# Mutating a minibinder against a HEPN domain-containing protein

The target was a HEPN domain-containing protein: MTFDWSEYLKLARELAGENGSSANEEARLRSSISRAYFAAYCVARKCLIDKGQGIPGGPKGHRYICNFLQESIFEEEKQAGEDLDRLRNRRNQADYDDFMRNLSAVVGDSLNRSVRVISWAQGSH

The starting minibinder: NRKERIEEAVEALKGMSPKQQVSALKKAAKQGKSKEFANDLFIAASRKVGLSSKQSDEFLEFLDEY

A model of the two together, with the target as the first chain:
């Protein structure tokens, strides 16, 4: 049984406070961004692999998929690529930067972009 | 109060073009005079009105410089 990567979006919503939590608020918000990115990335990657696209293994796959989608002649794929790339940058900030400006707004934006990428990958495209 | 001000601003956005929406959000954020207000405003607008990726990029870039 394969893991349903979209389950990470459900967790990201919980960590963003949609269901309450006693965890450190900034740690929860940073984790929300990271999980929102991985949900979108893994769903998009599976979508492309299922269509026969060769994707580099390991960490090189992240940049490859973002570039591949952003270079598409299909506007919906291009938009999904732009959202995924913004998510990747925000995840890098959340995981490695000591300071994040406007963290709650960045979380809201990241959740919205994650939903859009997943909707593209799982819907008509 | 802050919640009422946010709700008023969000309601005003519903009749505006996308370009007008971003301009109005920037103005309302400046008038609120706090980053916390600006963040809450963006979240509320995104949920209740819906913002495109381009609108969100533009507003978040504004917040980073503000």
């Amino acid at each position: 049984m394969t893991f349903d990567w979209s389950e990470y979006l459900k967790l990201a919503r919980e960590l963003a406070g949609e269901n309450g939590s006693s965890a450190n608020e900034e740690a929860r918000l940073r984790s929300s961004i990271s999980r929102a990115y991985f949900a979108a990335y893994c769903v998009a990657r599976k979508c492309l692999i299922d269509k026969g696209q060769g994707i580099p293994g390991g960490p090189k796959g992240h940049r490859y998929i973002c570039n591949f989608l952003q270079e598409s002649i299909f506007e919906e794929e291009k938009q999904a690529g732009e959202d995924l790339d913004r998510l990747r940058n925000r995840r890098n900030q959340a995981d490695y930067d000591d300071f994040m400006r406007n963290l709650s707004a960045v979380v809201g934006d990241s959740l919205n972009r994650s939903v859009r990428v997943i909707s593209w990958a799982q819907g008509s495209h | 109060n802050r919640k009422e001000r946010i709700e008023e601003a969000v309601e005003a956005l519903k009749g505006m073009s996308p370009k007008q929406q971003v301009s109005a959000l920037k103005k309302a954020a400046k008038q609120g005079k706090s980053k916390e207000f600006a963040n809450d405003l963006f979240i509320a607008a995104s949920r209740k009105v819906g913002l495109s990726s381009k609108q969100s990029d533009e507003f978040l870039e504004f917040l980073d410089e503000y």

All structures and binding effects described here were computed, not measured.

## Variant 1

Mutating the binder's lysine 35 to asparagine and glutamate 65 to histidine strengthened predicted binding. The starting design could not be placed reliably on the target, but now Asn35 grazed the target's Asn102, while His65 found no lasting partner. So light a touch hardly explained the gain. This variant became the parent, the base for further mutations.

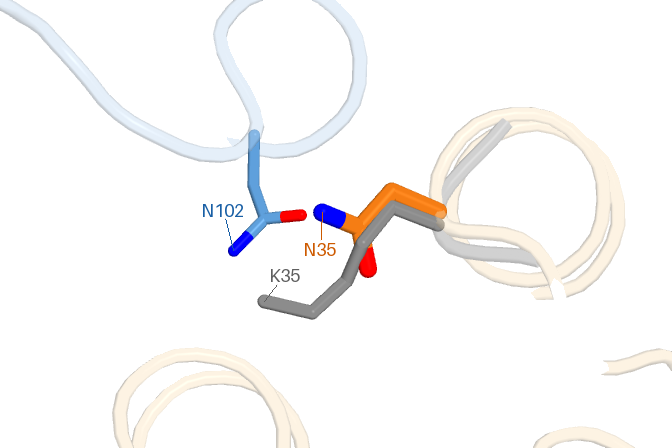
Lysine 35 to asparagine near target Asn102, with the old side chain gray, the new one orange and the target blue. Throughout, dashed lines are the polar contacts of just the one model drawn; the description keeps to bonds found in a majority of the models.

## Variant 2

Glycine 32 to alanine and tyrosine 66 to phenylalanine left predicted binding about the same. Neither position engaged the target before or after. Elsewhere, Asn35 gained a hydrogen bond to target Asn102 and Leu60 settled against target Ala105, without evident benefit. The parent stayed.

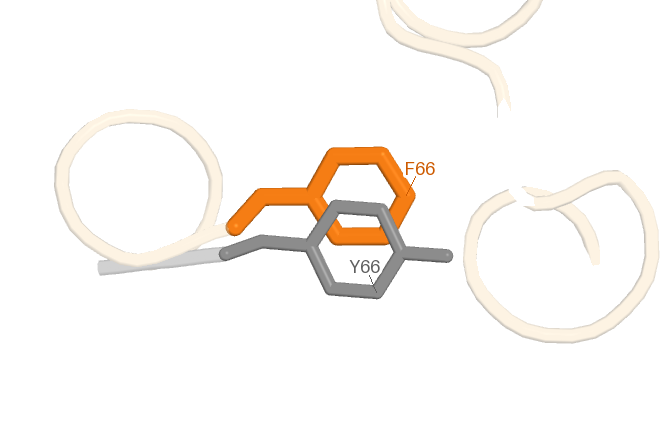
Tyrosine 66 to phenylalanine, with no target residue close enough to draw.

## Variant 3

Serine 17 to threonine, serine 46 to methionine, glutamate 61 to aspartate and phenylalanine 62 to tryptophan made a better predicted binder. Ser46 had only brushed target Asn112, whereas the longer, nonpolar methionine lay against both it and Gly108. Asp61 formed a salt bridge with target Arg86, and the unchanged Asp64 gained one with target Arg90. Positions 17 and 62 stayed off the interface, so added packing and charge pairing were the likelier causes. All four mutations were kept.

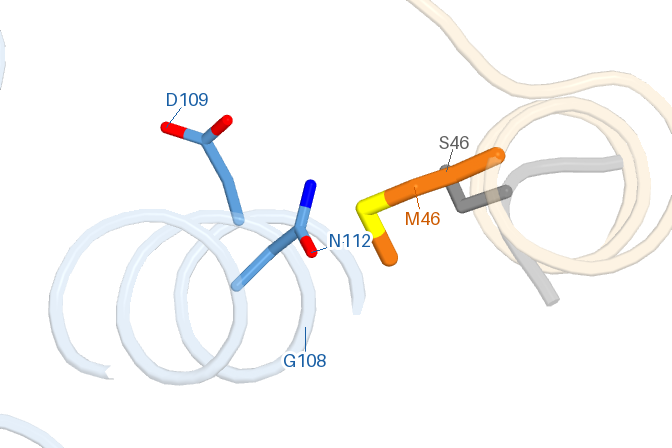
Serine 46 to methionine beside target Gly108, Asp109 and Asn112.

## Variant 4

With glutamate 7 to lysine, isoleucine 43 to serine, methionine 46 to glutamine and histidine 65 to glutamate, predicted binding was weaker, and the binder's placement became uncertain. Ile43 had covered target Ser104 and Ala105, and Met46 target Gly108 and Asn112. Polar replacements may have suited that surface less well. The parent was retained.

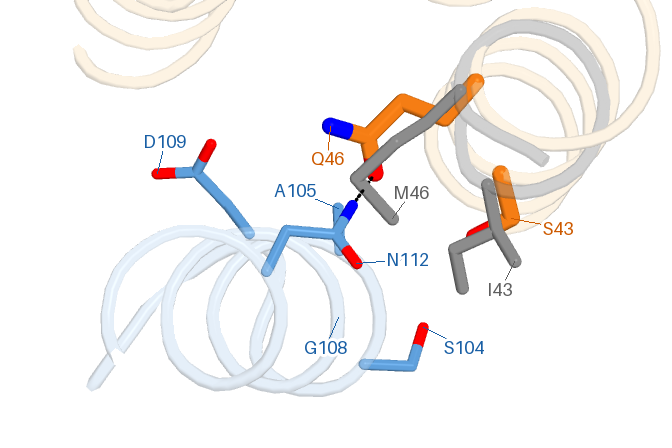
Methionine 46 to glutamine and isoleucine 43 to serine, with target Ser104, Ala105, Gly108 and Asn112.

## Variant 5

Serine 53 to glutamine and leucine 60 to isoleucine gave a far poorer predicted binder, with no dependable docking. In the parent, Ser53 hydrogen-bonded to target Gln79, Asp83 and Arg116, and Leu60 rested on target Asp109. A longer amide or a differently branched side chain may have upset that fit.

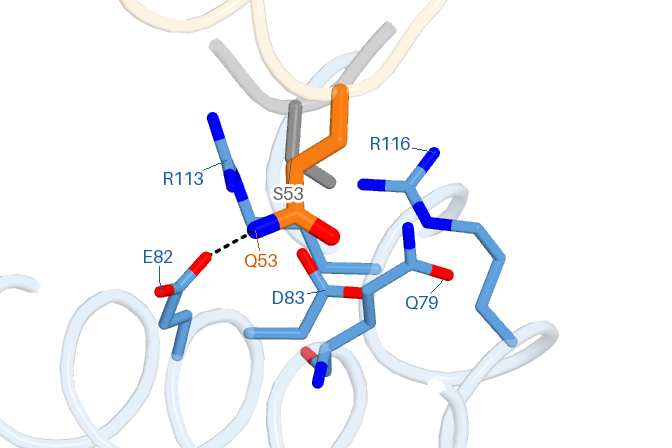
Serine 53 to glutamine among target Gln79, Asp83, Arg113 and Arg116.

## Variant 6

Serine 23 to alanine joined serine 53 to glutamine and leucine 60 to isoleucine, and predicted binding was again far weaker than the parent's. Ser23 had no stable target contact, and replacing it did not restore a reliable complex.

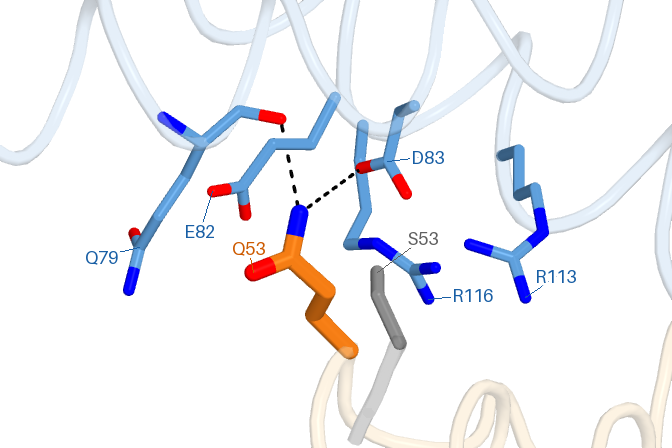
Serine 53 to glutamine, facing target Gln79, Glu82 and Asp83.

## Variant 7

Phenylalanine 42 to leucine, aspartate 64 to arginine and histidine 65 to isoleucine sharply weakened predicted binding and left the placement unclear. The Phe42 ring had lain across target Ala105 and Asp109, and Asp64 had paired with target Arg90. Setting one arginine opposite another plausibly caused repulsion, though lost ring packing could also have mattered.

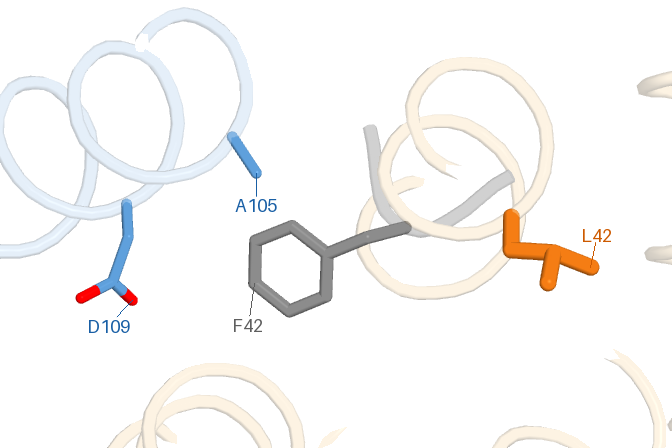
Phenylalanine 42 to leucine, overlaid on the parent's pose near target Ala105 and Asp109.

## Variant 8

Serine 53 to glutamine, leucine 60 to isoleucine and tyrosine 66 to phenylalanine produced stronger predicted binding and a new parent. Gln53 nestled against target Gln79 and Asp83, hydrogen-bonding to the former's backbone and to the latter. Position 60 shifted from target Asp109 to Ala105. Where Tyr66 had skimmed target Arg101, Phe66 made a backbone hydrogen bond to it.

Only Phe66 separated this design from variant 5, so it made the difference here. Yet it brought no evident gain in variant 2, suggesting that its value depended on the surrounding sequence.

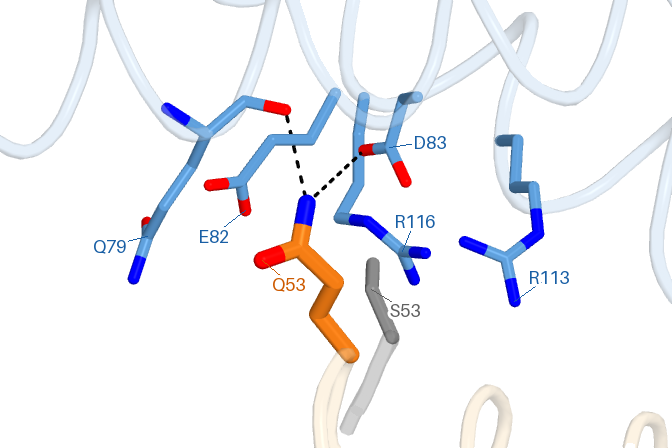
Serine 53 to glutamine, shown with target Gln79, Asp83 and Arg116.

## Variant 9

After lysine 27 to glutamine, glutamine 31 to glutamate and alanine 44 to asparagine, predicted binding was much weaker. None of these positions held a target contact in either design, so the interface offered no explanation. Asparagine favors helices less than alanine does and might have unsettled the binder's third helix.

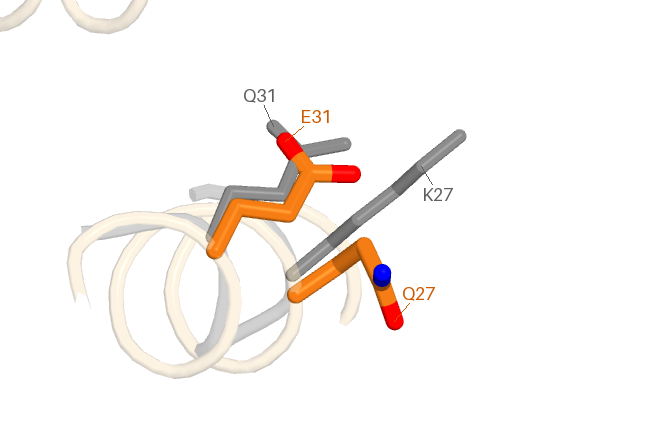
Lysine 27 to glutamine and glutamine 31 to glutamate, with no target residue within drawing range.

## Variant 10

Glutamine 53 to alanine, aspartate 57 to glutamine and phenylalanine 66 to tyrosine yielded a much poorer predicted binder that lacked a settled position. Alanine could not supply the side-chain hydrogen bonds of Gln53, and neutral glutamine could not replace the salt bridges from Asp57 to target Arg86 and Arg113. Restoring Tyr66 also recreated the combination in variant 5, so any of the three could have contributed.

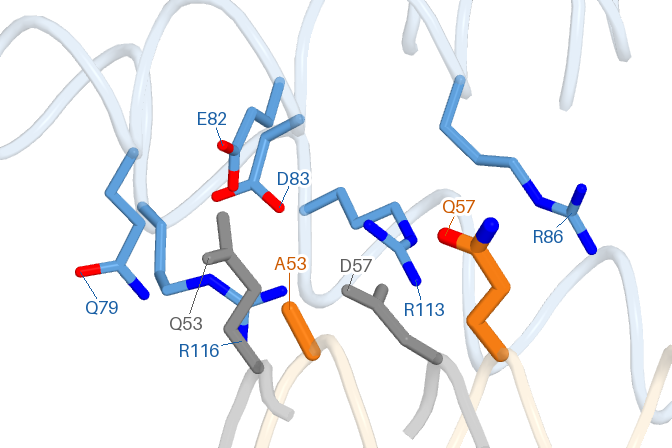
Glutamine 53 to alanine and aspartate 57 to glutamine near target Gln79, Asp83, Arg86 and Arg113.

## Variant 11

Asparagine 35 to glutamine, serine 56 to asparagine and leucine 63 to tyrosine made predicted binding far weaker, and no trustworthy complex emerged. Asn35 and Leu63 had both held target Asn102, while Ser56 sat just within reach of target Asp109 and Arg113. Every replacement was larger, so crowding was a possible cause.

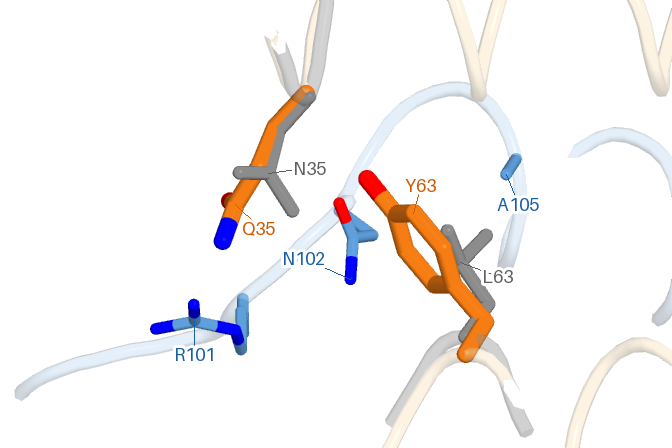
Leucine 63 to tyrosine and asparagine 35 to glutamine, overlaid on the parent's pose by target Arg101, Asn102 and Ala105.

## Variant 12

Combining phenylalanine 42 to leucine, glutamine 53 to leucine and aspartate 61 to glutamate greatly weakened predicted binding, leaving the docking unresolved. Leu42 offered less surface to target Ala105 and Asp109, and Leu53 had no amide for target Gln79 and Asp83. Glu61 kept the charge that paired with target Arg86, but perhaps not the geometry.

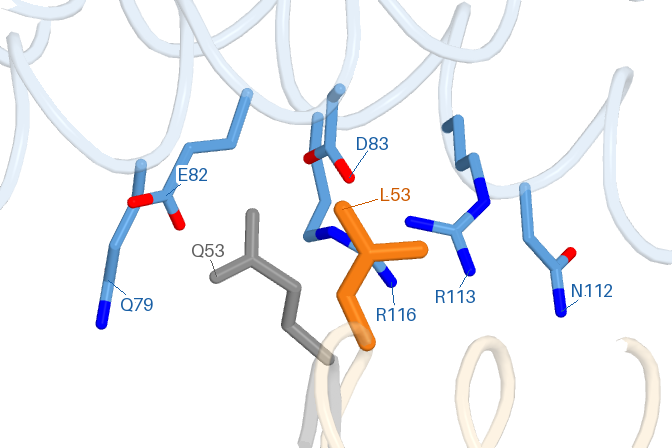
Glutamine 53 to leucine, overlaid on the parent's pose near target Gln79, Asp83 and Arg116.

## Variant 13

Phenylalanine 42 to tyrosine, aspartate 57 to asparagine, isoleucine 60 to methionine and aspartate 61 to serine left predicted binding essentially unchanged. Tyr42 kept a ring against target Asp109 and added a hydrogen bond to it. Asn57 hydrogen-bonded to target Glu82 and Arg113, and Met60 reached beyond target Ala105 to Val106 and Asp109. These gains may have offset the salt bridges lost at positions 57 and 61. The parent remained.

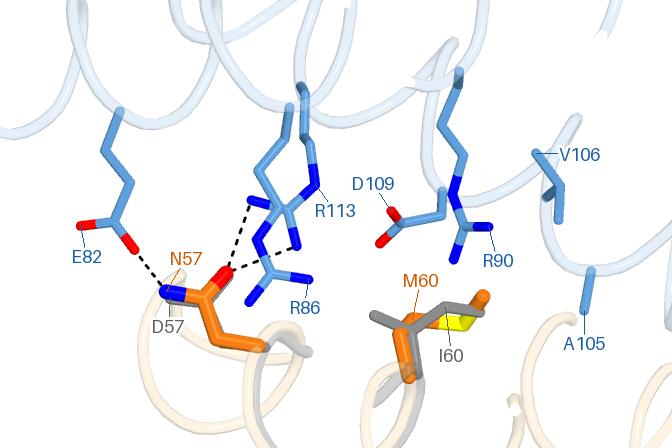
Isoleucine 60 to methionine and aspartate 57 to asparagine, with target Glu82, Arg86, Ala105, Val106, Asp109 and Arg113.

## Variant 14

Isoleucine 43 to serine, leucine 63 to tyrosine, aspartate 64 to serine and phenylalanine 66 to methionine resulted in a far poorer predicted binder with no clear placement. The serines removed the nonpolar bulk over target Ser104 and Ala105 and the charge facing target Arg90, while Tyr63 may have crowded target Asn102. Their effects could not be separated.

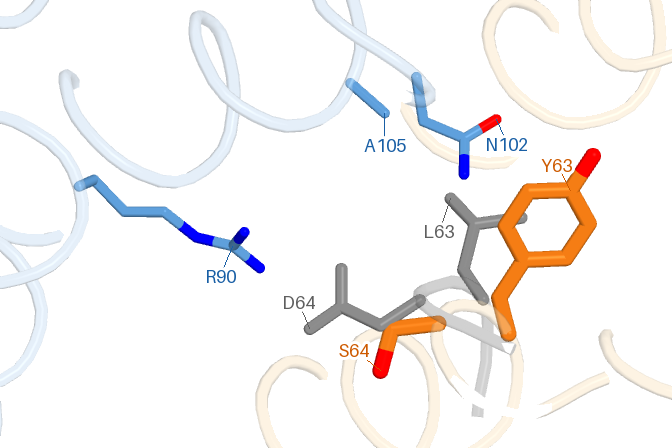
Leucine 63 to tyrosine and aspartate 64 to serine, overlaid on the parent's pose by target Arg90, Asn102 and Ala105.

## Variant 15

With lysine 30 to isoleucine, glutamine 31 to glutamate and arginine 47 to glutamate, predicted binding grew stronger, and all three passed into the parent. None engaged the target directly, although Met46 regained a contact with target Asn112 that it had lost in variant 8. The benefit was probably indirect, perhaps through helix positioning or overall charge. Glu31 also appeared in variant 9, so its presence alone did not decide the outcome.

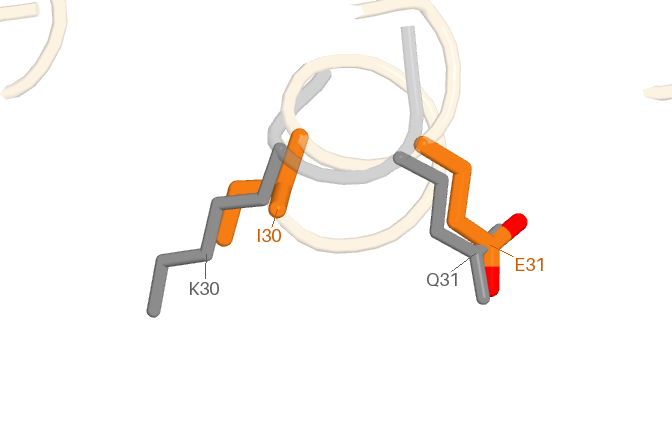
Lysine 30 to isoleucine and glutamine 31 to glutamate, with no target residue near enough to show.

## Variant 16

Isoleucine 43 to serine and glutamine 53 to serine weakened predicted binding severely, and the binder lost its defined position. Ile43 had rested on target Ser104 and Ala105, and Gln53 on target Gln79, Asp83 and Arg116. Earlier parents tolerated Ser53, whereas every variant with Ser43 fared worse. That pointed toward position 43, although its mutation was never tested alone.

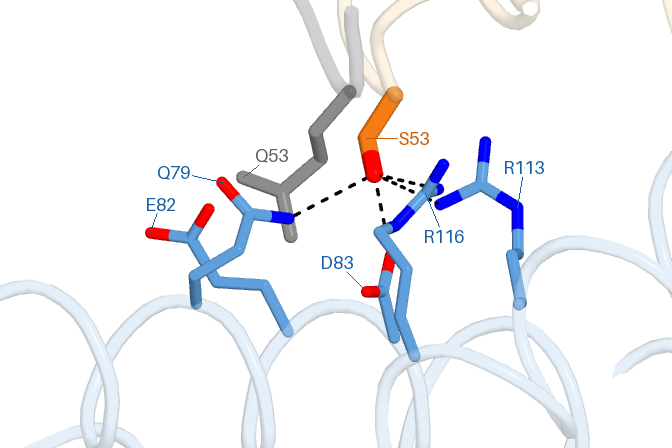
Glutamine 53 to serine beside target Gln79, Asp83 and Arg116.

## Variant 17

Serine 56 to proline, aspartate 64 to glutamate and phenylalanine 66 to glycine led to much weaker predicted binding and no convincing complex. Proline probably distorted the binder's fourth helix, which carried much of the interface. The longer Glu64 and flexible Gly66 may also have disturbed the links to target Arg90 and Arg101.

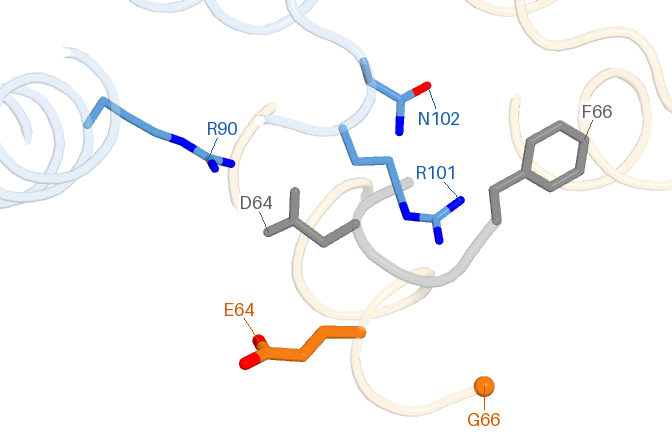
Aspartate 64 to glutamate and phenylalanine 66 to glycine, overlaid on the parent's pose near target Arg90, Arg101 and Asn102.

## What this target wants from a binder

Variant 15 was the best design and a far better predicted binder than the start, combining its mutations with those of variants 1, 3 and 8.

Its sequence: NRKERIEEAVEALKGMTPKQQVSALKKAAIEGKSNEFANDLFIAAMEKVGLSQKQSDEFIDWLDHF

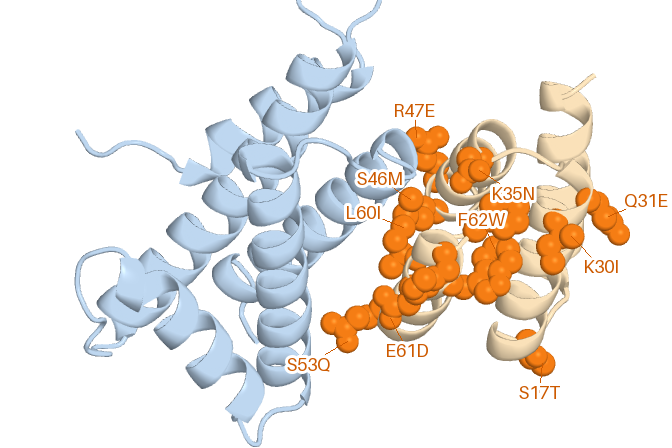
The final complex, with the target pale blue, the binder pale orange and side chains that differ from the start as orange spheres.

The predictions favored substantial nonpolar side chains along the target helix from Ser104 to Asn112, supplied by the binder's Phe42, Ile43, Met46 and Ile60. They also favored acids opposite the target's arginines: Asp57 for Arg86 and Arg113, Asp61 for Arg86, and Asp64 for Arg90. Neutral polar residues at 57 and 61 were tolerated alongside Tyr42 and Met60.

Hydrogen bonds completed the fit, from Gln53 to target Gln79 and Asp83, Asn39 to target Ser104, and Asn35 to target Asn102. Leu63 and Phe66 added backbone hydrogen bonds with target Asn102 and Arg101, respectively.

Mutations came in groups, so the warnings are tentative. The predictions disfavored designs with serine at 43, leucine at 42, tyrosine at 63, proline at 56 or a replacement for Asp64, as well as those pairing Gln53 and Ile60 without Phe66.